Designing an antibody Fv against an Adhaeribacter ACT domain-containing protein

This site on an ACT domain-containing protein from Adhaeribacter poses a mixed chemical problem. Its helices present positively charged arginines beside glutamines and exposed leucines, while a neighbouring strand offers backbone hydrogen bonds. A binder has to accommodate charged, polar and oily surfaces together.

Target sequence: MSTKSQNNDLLKTPDETNQYIFVVESEDSLHISIRLYNIFSRRRIPVLDFQTSRLNGGERQRMLIIIEETKENVLKLQSQLLRQVEVITVNLFEPVSEKTGF

Starting Fv: VH: EVQLQQSGAELVRPGASVKLSCTTSGFDFDDLIIHWVKQRPEQGLEWIGRLQPEYGLTKYDPKFQGKATITVDTSSNTAYLHLSSLTSEDTAVYYCDGIEQDDRDVYWGPGTSVTVSS VL: DIVMTQSPSSLTVTTGEKVTMTCKSSQSLLNENQLILLLTWYQQKPGQSPKLLIYWASYRASGVPDRFTGSGSGTDFTLSISGVQAEDLAVYYCQNENSRAATFGAGTKLELK

A model of the two together, with the target as the first chain:
Amino acid sequence: MSTKSQNNDLLKTPDETNQYIFVVESEDSLHISIRLYNIFSRRRIPVLDFQTSRLNGGERQRMLIIIEETKENVLKLQSQLLRQVEVITVNLFEPVSEKTGF
Amino acid sequence: EVQLQQSGAELVRPGASVKLSCTTSGFDFDDLIIHWVKQRPEQGLEWIGRLQPEYGLTKYDPKFQGKATITVDTSSNTAYLHLSSLTSEDTAVYYCDGIEQDDRDVYWGPGTSVTVSS
Amino acid sequence: DIVMTQSPSSLTVTTGEKVTMTCKSSQSLLNENQLILLLTWYQQKPGQSPKLLIYWASYRASGVPDRFTGSGSGTDFTLSISGVQAEDLAVYYCQNENSRAATFGAGTKLELK
């Protein structure tokens, strides 16, 4: 398999990036979605998709957040999200991706 | 250098109230989670509650509901622990700690001794 | 509420020995799609504030010697010290944390002969 990057192969190879999906459930509170978005914005992580839905008659919120990052940084982000007040669960998924993509 | 400074020892009477302080320096206060922790003499650590300073959000262990109140003054990077209706059961050292939200480190204050004399 | 149970309550050992202590949660701490555990080990030496040793169940904090090893998952967690030294005399606490609570175990006291 040949590498595709010619500039920074050594810097990218140990910390390969992938797409990750966070599905976060929280209590329904004012500004929770903005607070969670700010976690990514402050780290200058581009958010590929951010969706919010209200559940159970408005007692809960669910946020779907898609980013591209290294596994290491994603684990730190999961830790930070789990500590946010009103957050109940943080589920992490890796979508199926093609070997050459992404 | 990150430091947590705590207020001095308190000797108080039963039924009184006390306000303890925890001031941070050397780190962005809004990027910490502050915990208050109780340790009675020769006993283990008990979590009292937490504060997210950026938004002023708090959560408490149910055992301390009505006993403890956590407040914040963001202009001085200071968290406070208010203890009410003191009894001999409240005699303890009270720690604050600051946890970096991405788990990089946890900083503990030196503790404040509270003695409730009957 | 999750209860954290530590054992043994105390240990007396000789320098150079391997020490193992455990922390057991009343409920599984791992969510099916959660890759990290907010389970922490602290060291508290006599007269001092606690100090971070292990985070995420198995990651050593900065400056912690590699003789300290955290492991475990689900309900059963272990802190091991290979080759105990005099400076390791302390009480060791485990803690589970989430957005609602941060529960400590009762501690394991380590003493040297």
């Amino acid at each position: 398999m040949s590498t595709k990057s010619q500039n920074n192969d050594l810097l990218k190879t140990p910390d390969e990036t992938n797409q990750y999906i966070f599905v976060v459930e929280s209590e329904d509170s004012l500004h929770i979605s903005i607070r969670l978005y700010n976690i990514f914005s402050r780290r200058r992580i581009p958010v590929l998709d951010f969706q919010t839905s209200r559940l159970n008659g408005g007692e809960r919120q669910r946020m779907l957040i898609i980013i591209e990052e290294t596994k290491e940084n994603v684990l730190k982000l999961q830790s930070q999200l789990l500590r946010q007040v009103e957050v109940i669960t943080v589920n992490l998924f890796e979508p199926v991706s093609e070997k050459t993509g992404f | 250098e990150v430091q947590l400074q705590q207020s001095g020892a308190e000797l108080v009477r039963p039924g009184a109230s006390v306000k303890l302080s925890c001031t941070t320096s050397g780190f962005d206060f809004d990027d910490l989670i502050i915990h208050w922790v109780k340790q009675r003499p020769e006993q283990g650590l008990e979590w009292i509650g937490r504060l997210q300073p950026e938004y002023g959000l708090t959560k408490y262990d149910p055992k301390f509901q009505g006993k403890a109140t956590i407040t914040v003054d963001t202009s001085s990077n200071t968290a406070y622990l208010h203890l009410s209706s003191l009894t001999s059961e409240d005699t303890a050292v009270y720690y604050c700690d600051g946890i970096e939200q991405d788990d990089r480190d946890v900083y503990w204050g030196p503790g404040t001794s509270v003695t409730v004399s009957s | 509420d999750i209860v954290m149970t530590q054992s043994p309550s105390s240990l007396t050992v000789t320098t150079g020995e391997k020490v193992t202590m455990t922390c057991k949660s009343s409920q599984s701490l791992l969510n099916e799609n959660q890759l990290i555990l907010l389970l922490t080990w602290y060291q508290q030496k006599p007269g001092q504030s606690p100090k971070l040793l292990i985070y995420w169940a198995s990651y050593r904090a900065s400056g912690v010697p590699d003789r300290f090893t955290g492991s475990g998952s689900g309900t059963d967690f272990t802190l091991s010290i290979s080759g105990v030294q005099a400076e390791d005399l302390a009480v060791y606490y485990c803690q589970n944390e989430n957005s609602r609570a941060a529960t400590f175990g009762a501690g394991t006291k380590l003493e040297l002969k």

All structures and binding outcomes here are computed, and none is measured. Binder residues are marked HC (heavy chain) or LC (light chain), and unmarked residues belong to the target. Numbering runs sequentially along each chain. Each candidate is built on the current lead, initially the starting Fv, and its substitutions carry forward only if it takes the lead.

Q: HC Asp102 forms a salt bridge with the target's Arg43. What does HC D102R do?

A: It is predicted to improve binding and becomes the current lead. The new arginine packs against Arg43 and makes a backbone hydrogen bond to it. These contacts may outweigh the cost of placing a positive charge near Arg42.

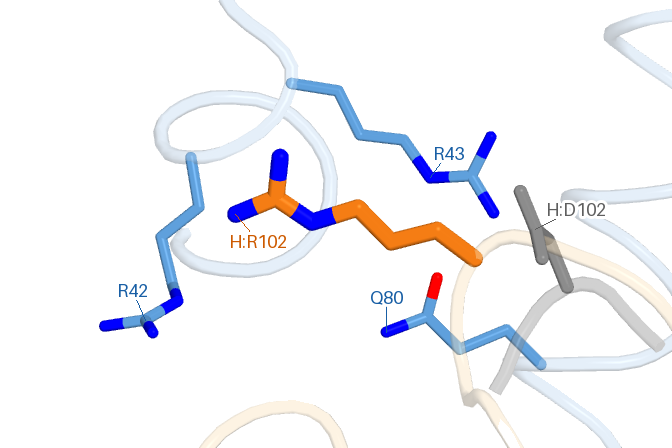
HC D102R, with the old side chain (gray) overlaid on the pose of the new (orange), beside target Arg42, Arg43 and Gln80 (blue). Each close-up shows one of several predicted models, with close polar atoms joined by dashes; only those that persist from model to model count as bonds in the text.

Q: HC Asp31 pairs with Arg42, HC Leu57 rests on Arg35 and Val85, and LC Leu37 has no stable target contact. What follows from HC D31G, HC L57S and LC L37R?

A: Predicted binding falls sharply. HC Gly31 and LC Arg37 make no lasting contact, and HC Ser57 only grazes Val85. Losing a salt bridge and nonpolar packing together is the likely cause.

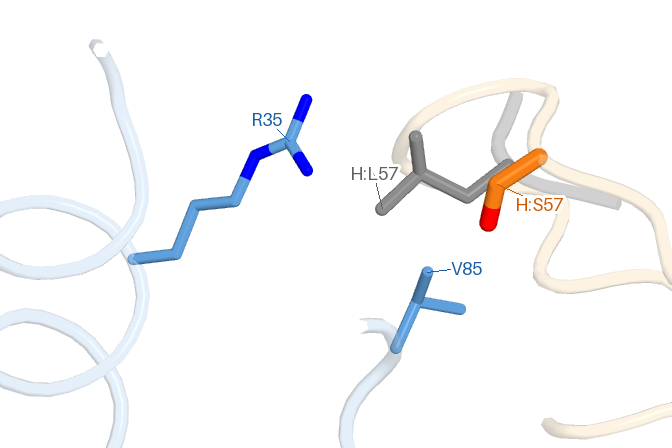
HC L57S with target Arg35 and Val85.

Q: HC Gln101 lies against Gln80 and hydrogen-bonds to Gln84. How does HC Q101E fare?

A: Predicted binding is about the same, so the lead stays. Glutamate bonds to Ser79 and pairs with Arg83, but the Gln84 bond and a salt bridge from HC Asp103 to Lys76 disappear. Gains and losses may cancel.

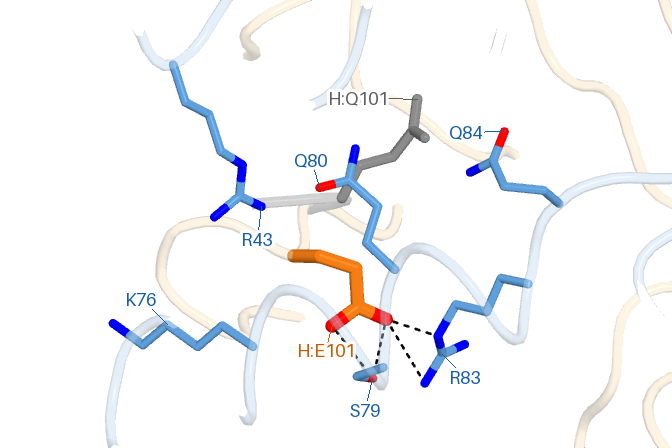
HC Q101E with target Ser79, Gln80, Arg83 and Gln84.

Q: LC Ile36 touches Leu75, Gln78, Ser79 and Leu82. What is the effect of LC I36V?

A: Modelled binding is essentially unchanged, and the candidate is set aside. Valine, one carbon smaller, loses Leu82 but keeps the rest, including a backbone hydrogen bond to Gln78. That extra reach appears dispensable.

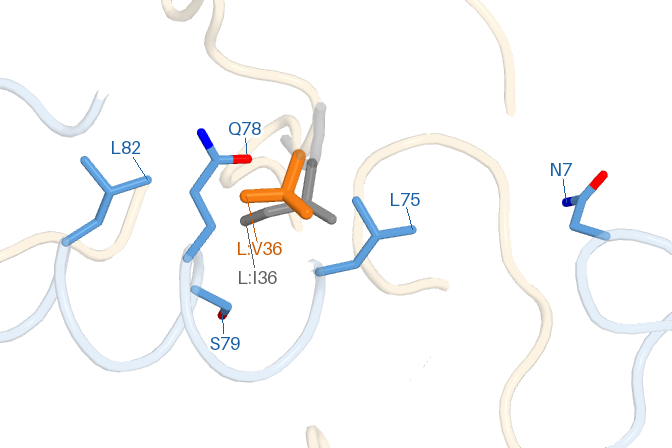
LC I36V with target Leu75, Gln78, Ser79 and Leu82.

Q: HC Ile99 only brushes Arg83 in the current lead. What happens with HC I99F?

A: The substitution is predicted to impair binding. The ring packs against Arg83, but LC Leu38 loses contact with Ser79, suggesting that the added bulk disturbs nearby packing.

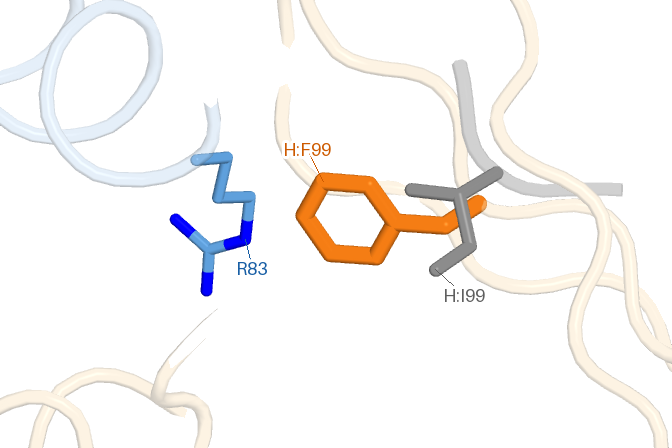
HC I99F with target Arg83.

Q: HC Arg102 contacts Arg43, HC Asp103 pairs with Lys76, and LC Asn33 meets Gln78 and the strand from Asn91 to Phe93. What do HC R102Q, HC D103V and LC N33K do?

A: Together they are predicted to impair binding. HC Gln102 still touches Arg43 and bonds to Gln80, while LC Lys33 keeps the strand contacts. The Lys76 salt bridge and backbone hydrogen bonds to Arg43 and Gln78 are lost, which may explain the decline.

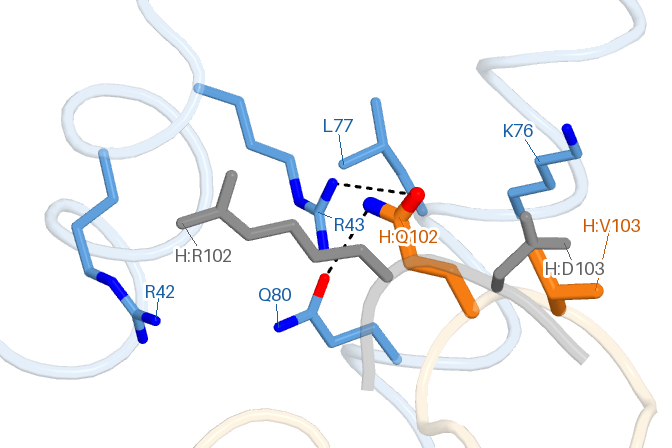
HC R102Q and HC D103V with target Arg43, Lys76 and Gln80.

Q: HC Arg102 lies against Arg43, LC Leu38 covers Ser79, Leu82 and Arg83, and LC Ser99 bonds to the backbones of Leu82 and Val87. What about HC R102G, LC L38V and LC S99R?

A: This candidate is predicted to impair binding severely. No reliable bound structure emerges, so contacts cannot explain why. One possibility is that arginine cannot fit where serine approaches the target backbone.

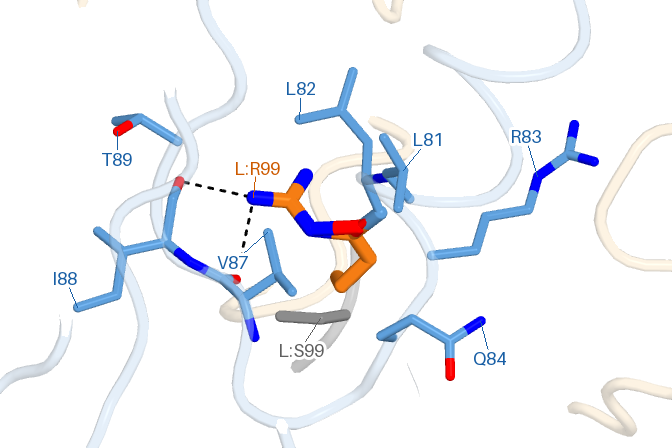
LC S99R with target Leu82, Arg83 and Val87.

Q: HC Gln52 hydrogen-bonds to Gln84, HC Glu54 pairs with Arg42, and HC Arg102 contacts Arg43. How do HC Q52L, HC E54F and HC R102D fare?

A: A large loss of binding is predicted, and the Fv's placement is uncertain. Two polar partners become hydrophobic and the earlier gain at HC position 102 is reversed, any of which could contribute.

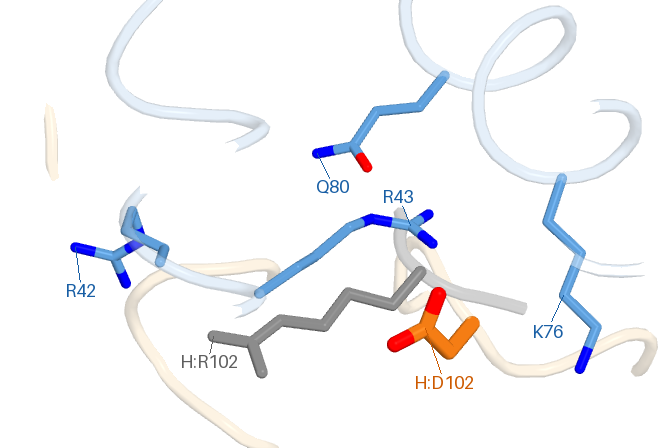
HC R102D, overlaid on the earlier design's pose, with target Arg42, Arg43, Lys76 and Gln80.

Q: HC Arg50 bonds to the Arg83 backbone, HC Gln101 bonds to Gln84, and LC Tyr59 skims Asn7, Asn8 and Leu11. What comes of HC R50Q, HC Q101N and LC Y59H?

A: They are predicted to impair binding greatly. HC Gln50 scarcely reaches Arg83 and Val85, HC Asn101 retains only packing against Gln80, and LC His59 has no steady partner. Both new HC side chains seem too short for the original hydrogen bonds.

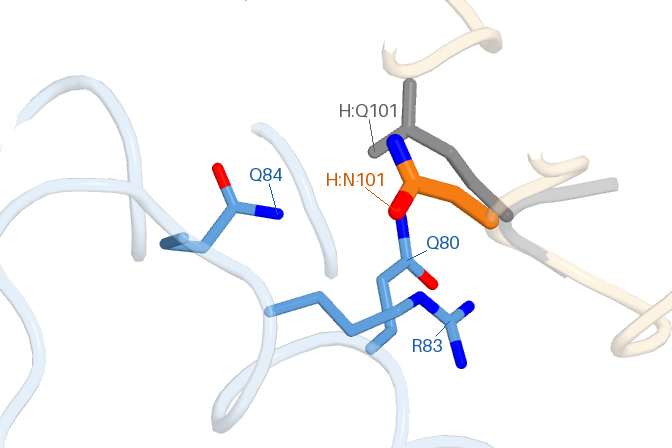
HC Q101N with target Gln80, Arg83 and Gln84.

Q: LC Ser58 makes glancing contact with Ser5. What does LC S58Y do?

A: It leaves predicted binding about level and is not kept. Tyrosine finds no stable partner, so this position probably lies outside the working interface.

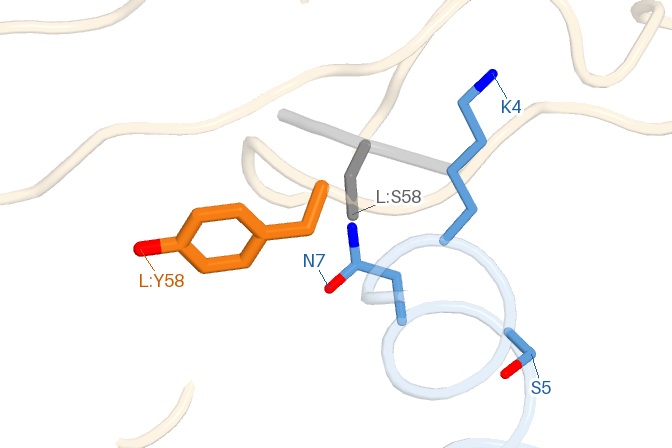
LC S58Y with target Lys4, Ser5 and Asn7.

Q: HC Glu54 pairs with Arg42, HC Arg102 touches Arg43, and LC Leu35 sits against Leu75 and Leu92. What follows from HC E54F, HC R102D and LC L35K?

A: Binding is predicted to be far weaker, with no trustworthy structure to inspect. The HC substitutions also appeared together in an earlier poor candidate, which casts suspicion on the pair without isolating either.

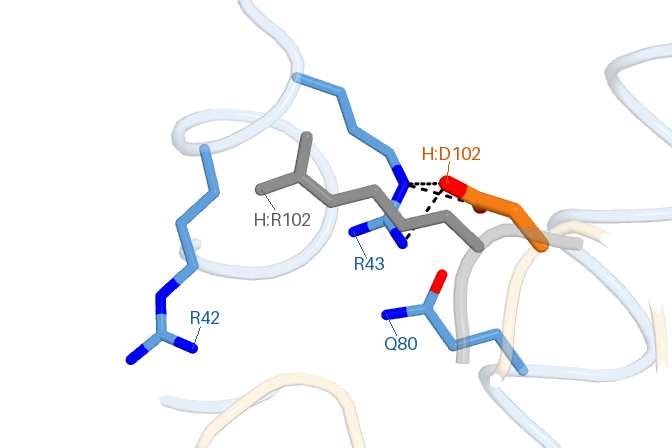
HC R102D with target Arg42, Arg43 and Gln80.

Q: HC Glu54 pairs with Arg42, LC Leu37 lacks a steady contact, and LC Leu38 covers Ser79, Leu82 and Arg83. How do HC E54L, LC L37Y and LC L38I fare?

A: The combination is predicted to impair binding. HC Leu54 touches Arg42 but cannot pair with its charge, LC Tyr37 stays unengaged, and LC Ile38 keeps the same partners. The missing salt bridge may matter, although HC Asp30 forms another to Arg42.

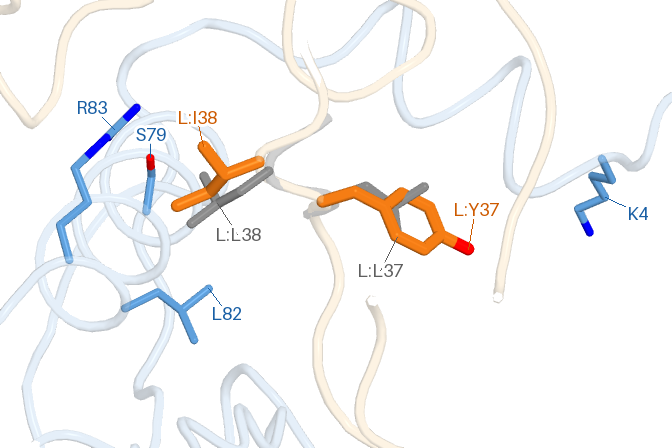
LC L38I and LC L37Y with target Ser79, Leu82 and Arg83.

Q: LC Leu35 touches Leu75 and Leu92, LC Ile36 lies along the helix from Leu75 to Leu82, and LC Tyr59 skims Asn7, Asn8 and Leu11. What do LC L35S, LC I36V and LC Y59K do?

A: This candidate is predicted to improve binding and becomes the current lead. LC Ser35 and LC Val36 shed some packing but keep their backbone hydrogen bonds to Gln78, while LC Lys59 has no stable contact. Elsewhere, HC Asp31 gains a salt bridge to Arg43 and HC Gln101 gains backbone bonds to Ser79 and Gln80, though HC Asp103 loses Lys76. Smaller side chains may let the Fv settle differently, but no single substitution can be credited, and LC I36V alone was neutral.

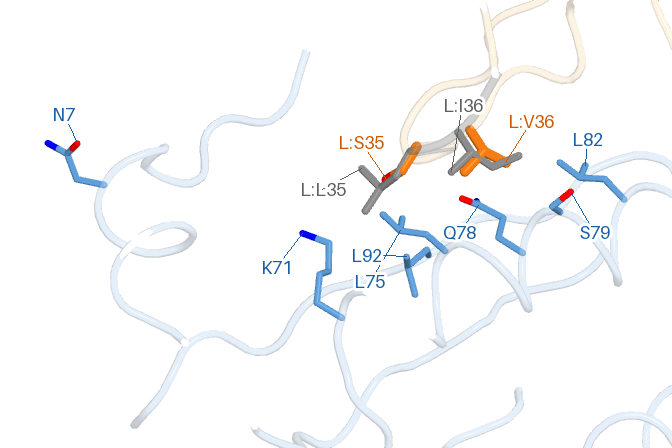
LC I36V and LC L35S with target Leu75, Gln78, Leu82 and Leu92.

Q: HC Leu57 rests on Arg35 and Val85. What is the effect of HC L57Y?

A: It is predicted to impair binding severely. Tyrosine keeps both partners and adds Glu86, but the newly gained contacts of HC Asp31 and HC Gln101 vanish. The larger ring may shift the heavy chain out of position.

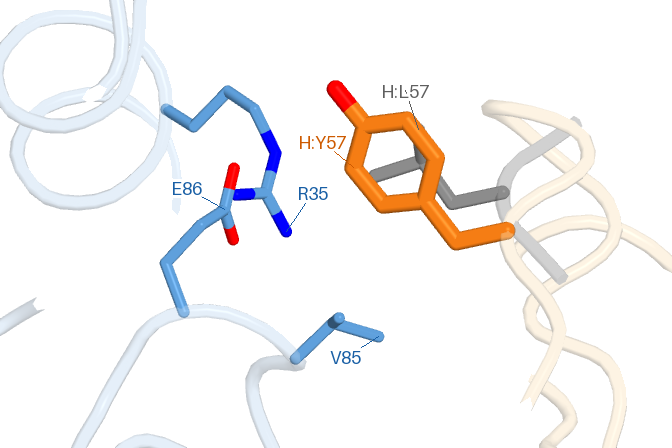
HC L57Y with target Arg35, Val85 and Glu86.

Q: HC Asp31 pairs with Arg42 and Arg43, HC Ile33 touches Arg83, and HC Arg50 bonds to the Arg83 backbone. What about HC D31Y, HC I33F and HC R50G?

A: Predicted binding drops steeply. HC Tyr31 merely grazes Arg42 and Gln80, HC Phe33 meets Val85, and HC Gly50 has no steady contact. The new packing probably cannot replace the lost salt bridges and hydrogen bond.

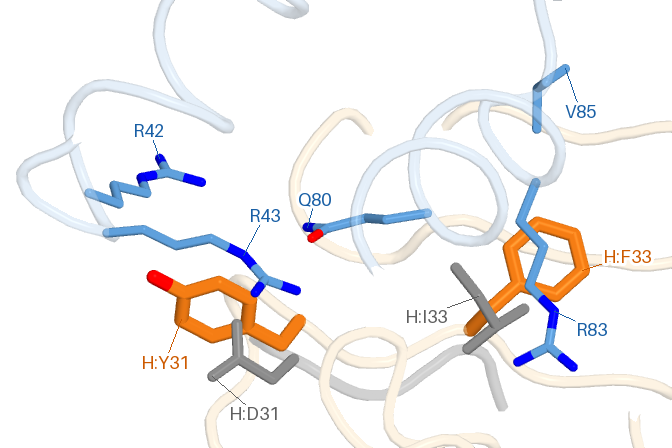
HC D31Y and HC I33F with target Arg42, Arg43, Arg83 and Val85.

Q: HC Tyr55 contacts Arg35 and Asn38, LC Asn33 bonds to the Leu92 backbone, and LC Ser99 bonds to Leu82 and Val87. What comes of HC Y55R, LC N33D and LC S99R?

A: They are predicted to impair binding greatly, and the complex cannot be modelled with confidence. Repulsion between HC Arg55 and the target's Arg35, or crowding at LC position 99, is plausible but unconfirmed.

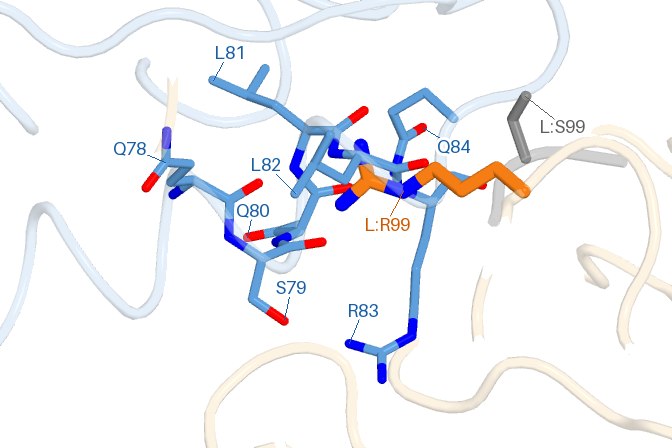
LC S99R, overlaid on the earlier design's pose, with target Leu82, Arg83 and Gln84.

Q: LC Trp56 lies across Leu75, Lys76 and Ser79. How does LC W56L fare?

A: Modelled binding is far weaker. Leucine keeps only a faint contact with Leu75, suggesting that this stretch of helix needs the broad face of the tryptophan ring.

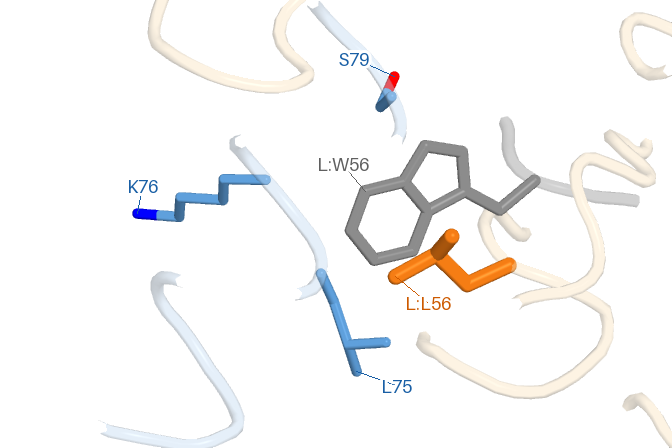
LC W56L with target Leu75, Lys76 and Ser79.

Q: HC Arg50 bonds to the Arg83 backbone, HC Tyr55 contacts Arg35 and Asn38, and LC Glu97 pairs with Arg83. What do HC R50V, HC Y55E and LC E97R do?

A: This candidate is predicted to impair binding severely and yields no dependable structure. Chemically, it could forfeit a hydrogen bond and aromatic packing while setting a positive charge against Arg83.

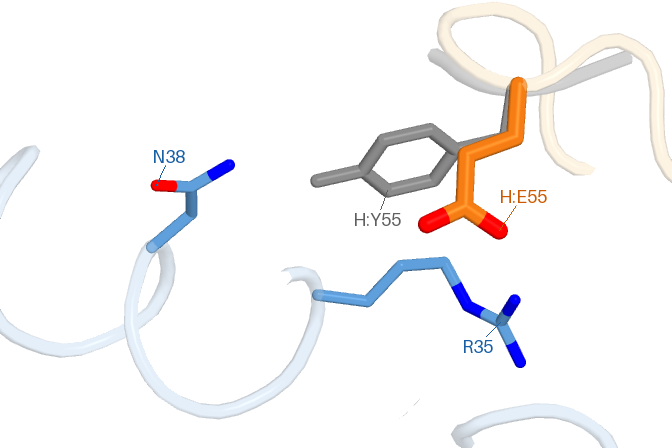
HC Y55E, overlaid on the earlier design's pose, with target Arg35 and Asn38.

The best design overall carries HC D102R, LC L35S, LC I36V and LC Y59K. It is predicted to bind far better than the starting Fv, and its interface is modelled with confidence.

Final Fv: VH: EVQLQQSGAELVRPGASVKLSCTTSGFDFDDLIIHWVKQRPEQGLEWIGRLQPEYGLTKYDPKFQGKATITVDTSSNTAYLHLSSLTSEDTAVYYCDGIEQRDRDVYWGPGTSVTVSS VL: DIVMTQSPSSLTVTTGEKVTMTCKSSQSLLNENQSVLLLTWYQQKPGQSPKLLIYWASKRASGVPDRFTGSGSGTDFTLSISGVQAEDLAVYYCQNENSRAATFGAGTKLELK

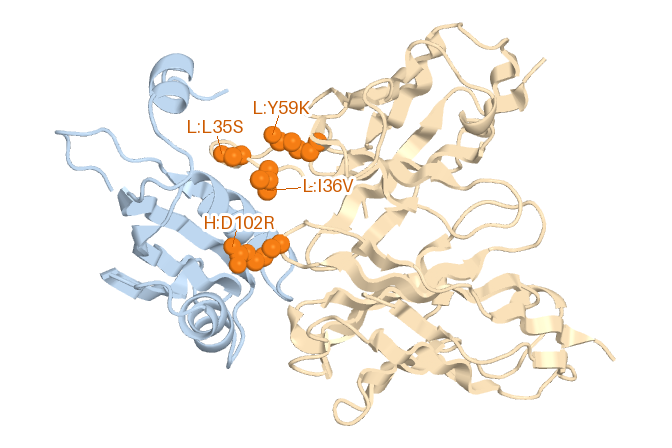
The final complex, with the target pale blue, the binder pale orange and side chains that differ from the start as orange spheres.

The predictions favor acidic partners for the target's arginines: HC Asp28, HC Asp31 and HC Glu54 around Arg42 and Arg43, and HC Asp103 and LC Glu97 at Arg83. Charge matching has an exception at HC position 102, where arginine is preferred to aspartate and ends up packing against Arg43, Lys76 and Gln80 and bonding to Asn73.

Single substitutions support a broad aromatic ring at LC position 56 and medium-sized aliphatic side chains at HC positions 57 and 99. Grouped substitutions suggest, less directly, keeping the hydrogen bonds of HC Arg50, HC Gln52, HC Tyr55, HC Gln101, LC Asn33 and LC Ser99. LC positions 35 and 36 hold Gln78 through backbone bonds and accept smaller side chains.

The predictions argue against adding aromatic bulk at HC positions 57 and 99 or shrinking LC Trp56. More tentatively, they disfavor removing the acids facing Arg42 or placing arginine at LC positions 97 and 99.